Designing a helical minibinder against a haloarchaeal DtxR-type domain

The chemical problem at this site is to cover a hydrophobic patch while accommodating the charges around it. The target, an HTH DtxR-type domain-containing protein from Halobacteria, presents phenylalanines, leucines and an isoleucine on its helices, bordered by arginines and an acidic loop. All structures and binding effects described here are computed, and none has been measured.

Target sequence: MASASGSHGEFCTATHPNHCVERGPGRYLTAIYWIAGESDCRARPGSIGDRLGVEPASVTEMFVRLDDAGLVDYEKQRGVVPTDRGETVARELAWRQCAVRTFFAARLDAELDAGTAYRIGYTLPEQGVERLAELVGHRAESPCCGAGSDGDCFFGARS

Starting binder: MSEEFRRGRSVERLKKALLELAEVFREHSPDPWYLFELALEAAKRNRNGKGPRIVREARRLIEEL

Predicted starting complex, target first:
Amino acid sequence: MASASGSHGEFCTATHPNHCVERGPGRYLTAIYWIAGESDCRARPGSIGDRLGVEPASVTEMFVRLDDAGLVDYEKQRGVVPTDRGETVARELAWRQCAVRTFFAARLDAELDAGTAYRIGYTLPEQGVERLAELVGHRAESPCCGAGSDGDCFFGARS
Amino acid sequence: MSEEFRRGRSVERLKKALLELAEVFREHSPDPWYLFELALEAAKRNRNGKGPRIVREARRLIEEL
């Protein structure tokens, strides 16, 4: 029976992404979400590899793992796109990453590298990420919004 | 405006932001020292050259928590 509110069980909800995906694969899922969303096309291994600074072989291995987990729809000759479940998880992880990056940029005048921002956002509970977002305010300029957003700030497009 | 006035406000903004960050990690992380240390190491690669200063000030704040 399909769960209400997008949860796939007691352990995997949008508010607890570490119950839905491990930290490493989750970074790939988030990159897939960004790239597929930017192009409105399937993400290619080369694009993901360039974004994450990893070799193509590692990327395709991760696509298979994410596909097996039901988080992406991977077609070897066409690339990868998140499933509905994968998109829900990726949107939460991306929001967490962007809240952290925005806090460092706006409050510490520091451009935090994407990998570290992801790890912090993945590790903090939702209330911690929400507190960071509150401290910078709704209107803060976000590096993620400027780096390819379609005009909406990630804080306003969280859901 | 004098550079000393702008510099003084910049330093105070930095200290306030680091305190807020420390409180978030302390209040919401089961291992706040790990997260804060990770963030400090990443700040060293700050492109506008403030990384080493951010690291030093943040270490002092951690020792006060």

The binder's first helix lays Leu21, Val24 and Phe25 on the patch, and its second adds Leu35, Leu38 and Ala39. Residues numbered above 100 belong to the target, and the rest to the binder unless stated otherwise. Each design is made from the baseline, the best so far, and compared with it.

1. If Leu14 goes to Phe and Val24 to Pro, predicted binding is far poorer, and the starting design remains the baseline. Leu14 had rested on Leu108, and Val24 on Gly128, Arg131 and Leu132, but the mutant finds no reliable placement. Proline lacks a backbone NH and may disrupt the first helix, though its effect is not isolated.

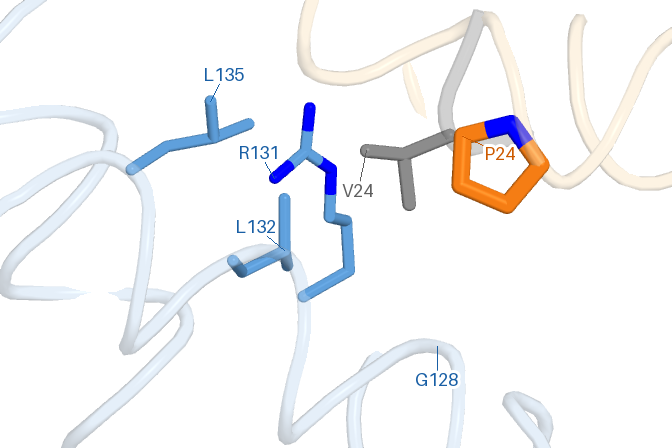
Val24 to Pro, overlaid on the earlier pose near Gly128, Arg131 and Leu132, with the old side chain gray, the new one orange and target residues blue. Here and below, any dashes link polar atoms that lie close in one sampled model; the text counts only contacts that most of the models share.

2. Leu14 to Arg with Pro30 to Asp appears to improve predicted binding, and both are kept. Arginine's aliphatic stem can stand in for leucine, and the Leu108 contact survives. Position 30, in a loop, stays clear of the target. Arg47 leaves Glu111 and Asn48 loses its hydrogen bond to Asp109, so the contacts do not explain the gain.

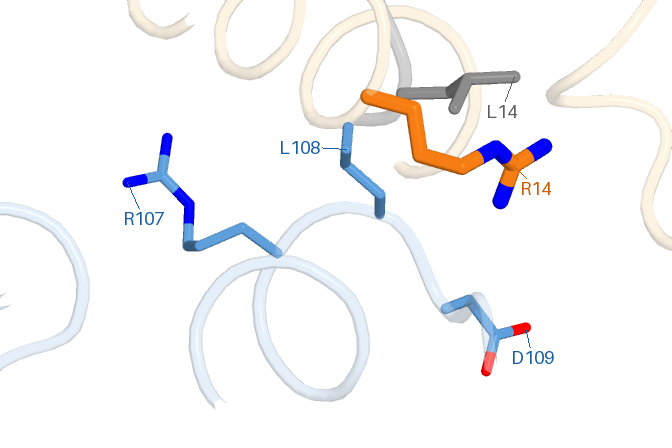
Leu14 to Arg beside Arg107, Leu108 and Asp109.

3. The mutant with Ala43 to Val and Arg47 to His is predicted to be affinity-enhancing and becomes the baseline. Neither old side chain was steadily engaged. Now Val43 grazes Phe104 and Leu108, and His47 hydrogen-bonds to the Leu108 backbone. Leu21 also gains Leu132 and Leu38 gains Ile120, suggesting a snugger fit, although Ala42 leaves Thr116.

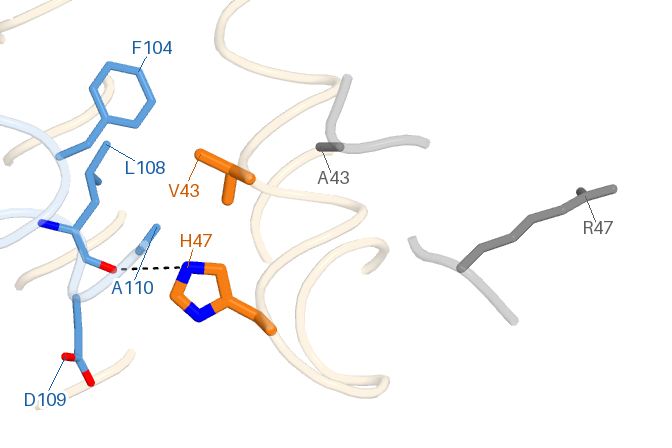
Ala43 to Val and Arg47 to His near Phe104, Leu108 and Asp109, with the old binder overlaid on the new pose.

4. With Arg14 to Ile and Leu21 to Phe, binding is likely to be much poorer, and we keep the baseline. Isoleucine touches Leu108 and Asp109 but cannot make the hydrogen bond that Arg14 now offers the Leu108 backbone. Phe21 adds Ile120 to leucine's contacts, while Leu38 loses Arg119 and Ile120. The ring may be crowding out the second helix.

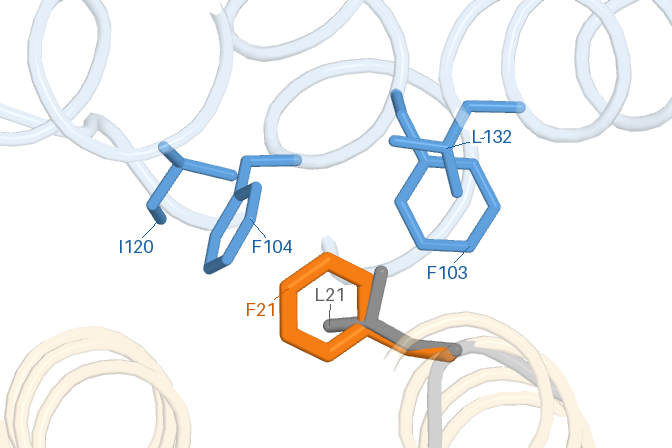
Leu21 to Phe among Phe103, Phe104, Ile120 and Leu132.

5. Arg14 to His with Phe36 to Val appears to strengthen modelled binding, giving a new baseline. Histidine retains both the packing and the backbone hydrogen bond at Leu108, and also packs against and hydrogen-bonds to Asp109. A compact polar ring plausibly suits this junction of hydrophobic and acidic surface. Position 36 is uninvolved before and after, but an indirect contribution is possible.

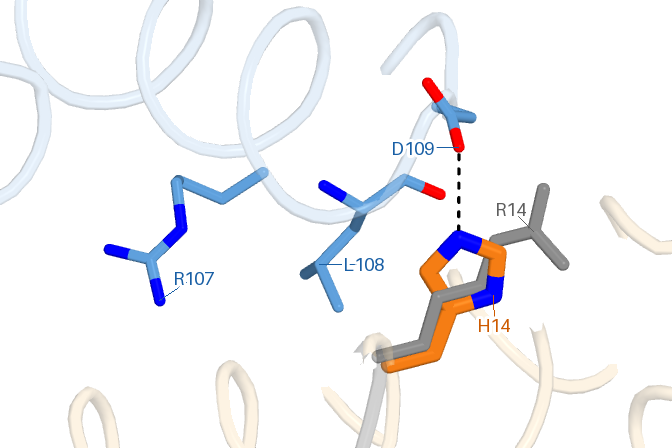
Arg14 to His beside Arg107, Leu108 and Asp109.

6. Combining His14 to Phe with Leu38 to Arg is predicted to be strongly affinity-reducing, and both are dropped. Phenylalanine keeps the Leu108 packing but none of histidine's hydrogen bonds. Arg38 merely brushes Thr116, where leucine had covered Arg119 and Ile120. A positive charge is probably ill suited to that hydrophobic spot beside a target arginine.

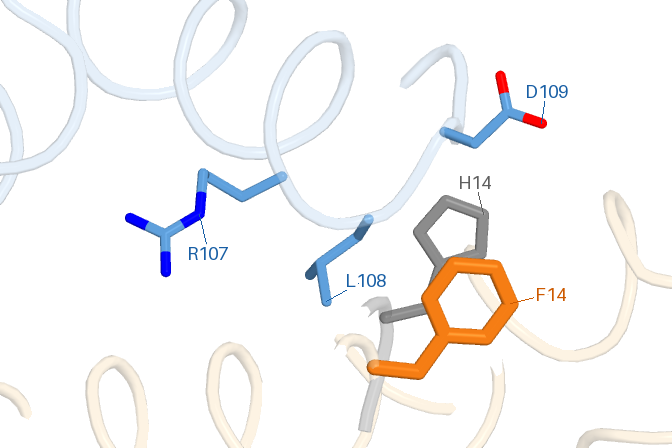
His14 to Phe beside Arg107, Leu108 and Asp109.

7. If Ala17 becomes Leu and Leu35 becomes Val, binding is expected to be far weaker, so the baseline stands. No dependable pose emerges. Ala17 had sat against Arg107 and Leu108, and Leu35 against Ile120, Thr123 and Leu124. The pair may overfill one place and underfill the other.

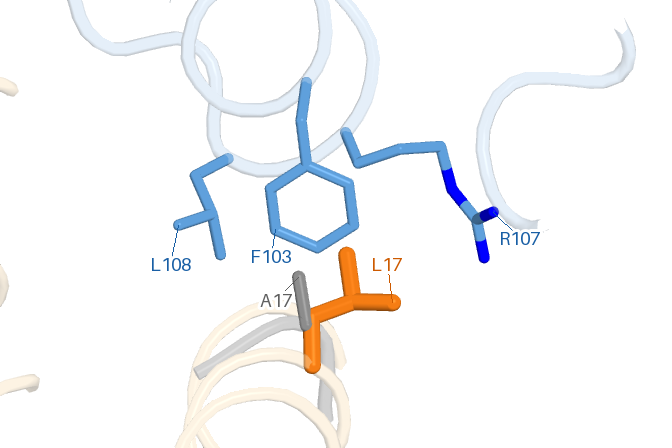
Ala17 to Leu near Phe103, Arg107 and Leu108.

8. Phe25 to Val with Arg45 to Ile appears to impair predicted binding severely and is discarded. Phenylalanine covered Ile120 and Leu124, whereas valine scarcely reaches Leu124, and Leu35 also loses Ile120. Position 45 gives up only a glancing contact with Asp113, so lost hydrophobic burial is the likelier cause.

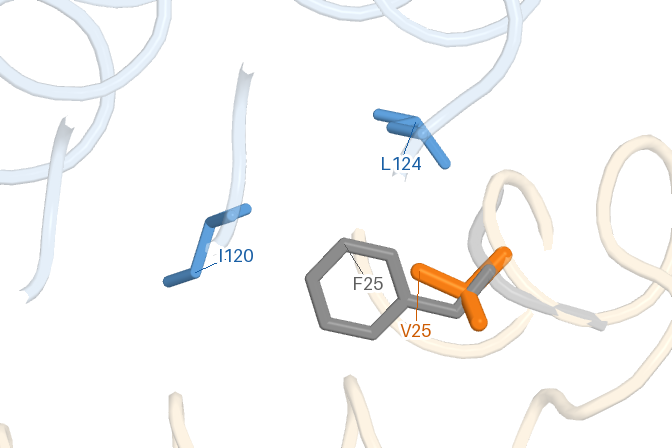
Phe25 to Val beside Ile120 and Leu124.

9. The mutant carrying Ala17 to Leu and Val24 to Ile is classed as strongly affinity-reducing in the prediction and is set aside. Leu17 still meets Arg107 and Leu108, but the salt bridge from Glu20 to Arg107 disappears. Ile24 keeps Gly128 and Arg131 yet loses Leu132. Extra bulk may hold the helix off the surface.

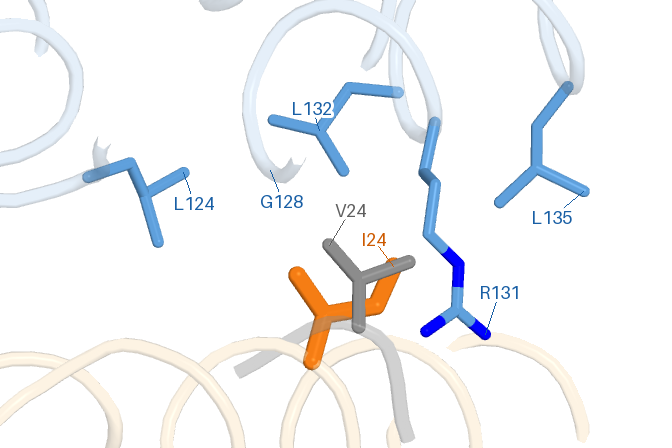
Val24 to Ile near Gly128, Arg131 and Leu132.

10. If His14 goes to Leu and His28 to Phe, binding is likely to be comparable, and the baseline is unchanged. Leu14 keeps only the Leu108 packing. Phe28 adds Arg131 to histidine's contacts with Pro125, Gln127 and Gly128, and Glu27 gains a salt bridge to Arg131. Gains and losses may cancel, but the hydrogen bonds at position 14 seem not to be indispensable.

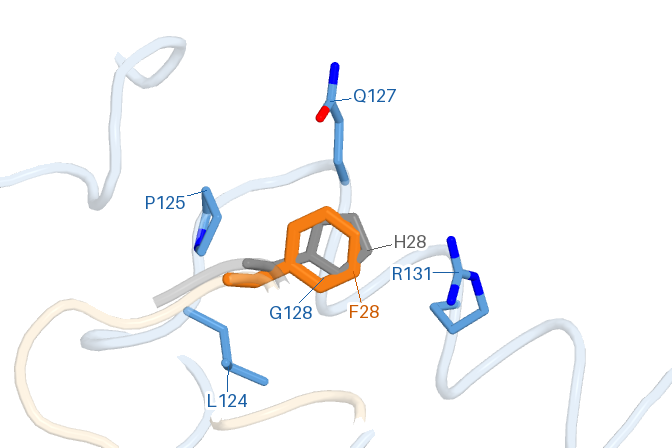
His28 to Phe near Pro125, Gln127, Gly128 and Arg131.

11. Glu20 to Gln with Arg45 to Glu appears to have little effect on computed binding and is not adopted. Glutamine replaces the Arg107 salt bridge with a hydrogen bond and stays on Leu135, so a neutral partner may suffice. Reversing the charge at position 45 removes only the marginal Asp113 contact.

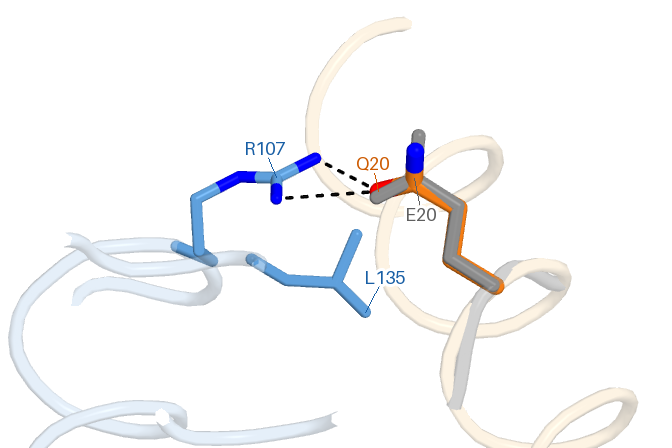
Glu20 to Gln beside Arg107 and Leu135.

12. Arg13 to Lys with Ala17 to Leu is predicted to reduce affinity sharply, and neither is retained. Arg13 had a salt bridge to Asp109, while the shorter lysine only skims Arg107. Leu17 keeps alanine's partners, but Glu20 again loses its bridge to Arg107. That recurrence suggests crowding at position 17, although leucine is never tested alone.

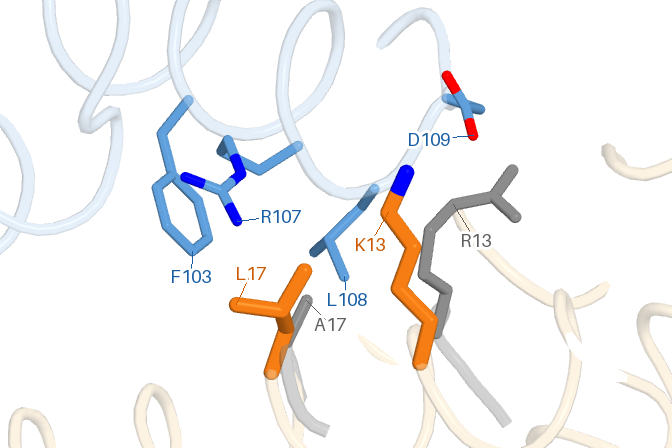
Arg13 to Lys and Ala17 to Leu near Arg107, Leu108 and Asp109.

13. With Leu21 to Met and Phe25 to Trp, binding is expected to be much poorer, and the baseline holds. Methionine stays on Phe103 and Phe104 but loses Leu132. Tryptophan keeps Ile120 and Leu124, yet Leu38 leaves Ile120 and Tyr34 loses its hydrogen bond to target Arg23. Shape seems to matter here as well as hydrophobicity.

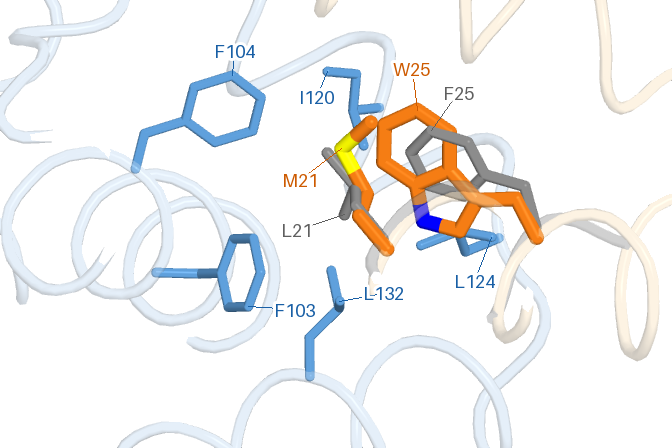
Leu21 to Met and Phe25 to Trp among Phe103, Phe104, Ile120, Leu124 and Leu132.

14. Together, His14 to Asn, Phe25 to Met and Ala42 to Leu appear to impair modelled binding greatly, and none is kept. Asparagine, though polar, touches Leu108 without reproducing histidine's hydrogen bonds. Met25 loses Ile120, and Leu42 engages Phe104 and Leu112 as faintly as alanine did. Tyr34 also loses its hydrogen bonds to target Arg23 and Arg119, so the cost may be spread widely.

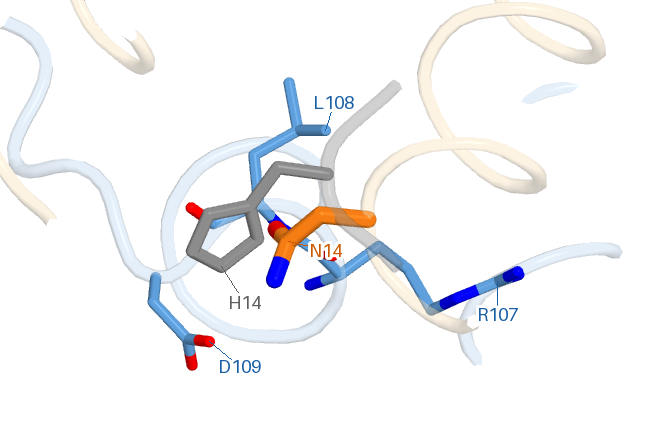
His14 to Asn beside Arg107, Leu108 and Asp109.

15. The mutant with Val24 to Gln and His47 to Glu is predicted to be strongly affinity-reducing and is dropped. Without a credible pose, we can reason only from the old contacts. Glutamine would bring a long polar side chain to valine's seat against Gly128 and Leu132. Glutamate would replace the hydrogen-bond partner of the Leu108 backbone with a negative charge near Asp109.

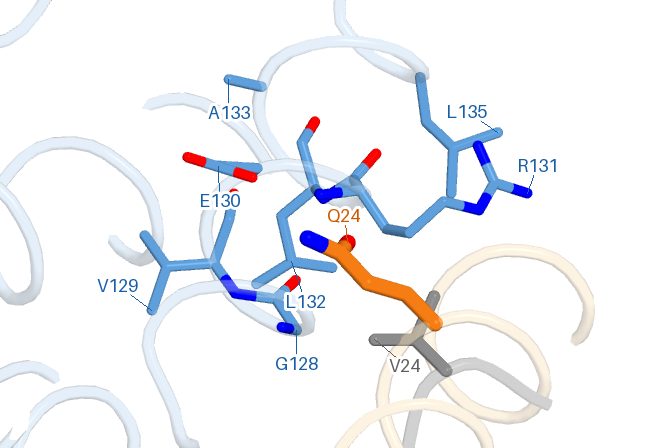
Val24 to Gln, overlaid on the earlier pose near Gly128, Arg131 and Leu132.

16. If Ala17 becomes Lys and Glu20 becomes Gln, binding is likely to be poorer, so the baseline stays. Lysine keeps alanine's packing partners but puts a positive charge near Arg107. Gln20 holds Leu135 without bonding to Arg107. Since Gln20 was tolerated in design 11, lysine's size and charge are the stronger suspects.

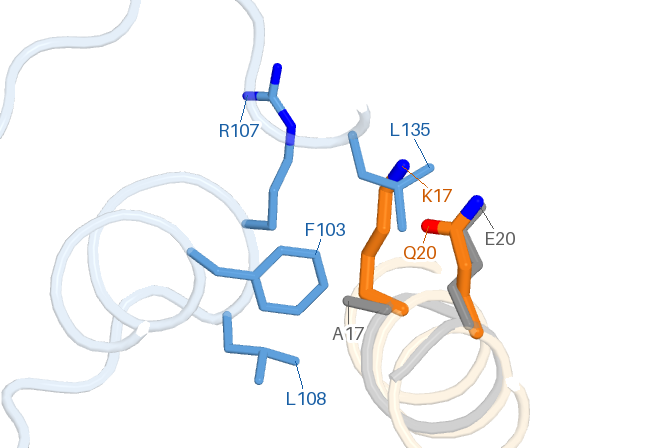
Ala17 to Lys and Glu20 to Gln near Arg107, Leu108 and Leu135.

17. Glu23 to Arg, Glu37 to Asp and Asn48 to Gly together appear to improve predicted binding, and all are carried forward. None of these binder positions steadily touches the target before or after. Elsewhere, Val43 settles on Leu108, Asn46 hydrogen-bonds to the Glu111 backbone and His47 meets Asp109, while His14 loses its backbone hydrogen bond. Glycine may let the adjacent helix end adjust, but the cause is unresolved.

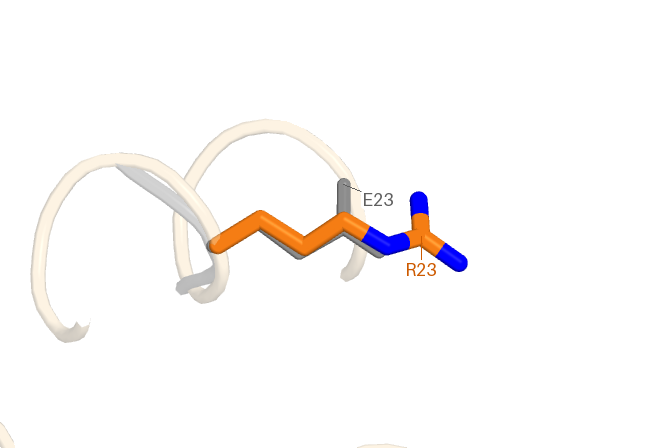
Glu23 to Arg on the binder, with no target residue near enough to draw.

18. Arg9 to Ala with His28 to Pro is predicted to be strongly affinity-reducing, and the baseline is retained. Position 9 has no stable contact either way. Proline gives up histidine's packing on Pro125, Gln127 and Gly128 and may distort the helix end. The bridge from Arg13 to Asp109 and the contact of Leu38 with Arg119 also vanish.

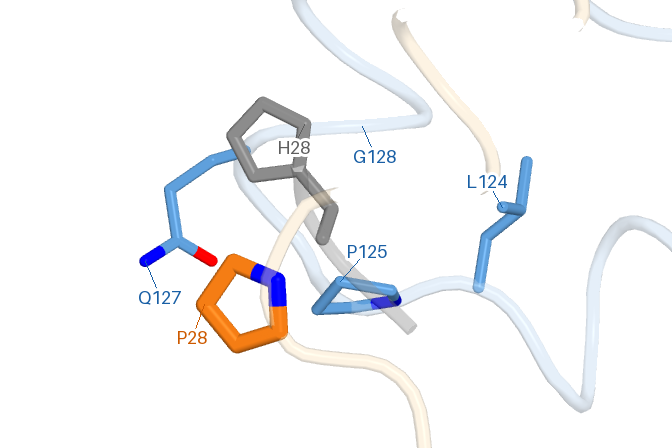
His28 to Pro near Pro125, Gln127 and Gly128.

The best overall is design 17, which has a confidently modelled interface and is predicted to bind far better than the starting binder.

Final sequence: MSEEFRRGRSVERHKKALLELARVFREHSDDPWYLVDLALEAVKRNHGGKGPRIVREARRLIEEL

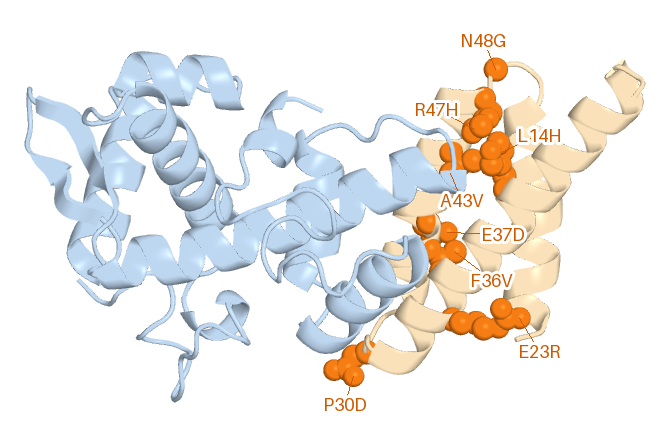
The final complex, with the target pale blue, the binder pale orange and side chains that differ from the start as orange spheres.

The predictions favor a closely fitted hydrophobic center: Leu21 on Phe103, Phe104 and Leu132, Val24 against Gly128, Phe25 over Ile120 and Leu124, and Leu35 and Leu38 beside Ile120. They favor a small Ala17 against Arg107 and Leu108, with Leu18 and Val43 also covering Leu108. At the acidic loop, the preferred design uses hydrogen-bonding side chains, His14, Asn46 and His47, and a salt bridge from Arg13 to Asp109. Position 20 seems to accept Glu or Gln opposite Arg107, and position 28 a His or Phe ring over Pro125.

Because mutations came in groups, these preferences are inferences. The predictions argue against bulk or positive charge at position 17, resizing positions 21, 24 and 25, polar or charged side chains in the hydrophobic center, and proline in the first helix.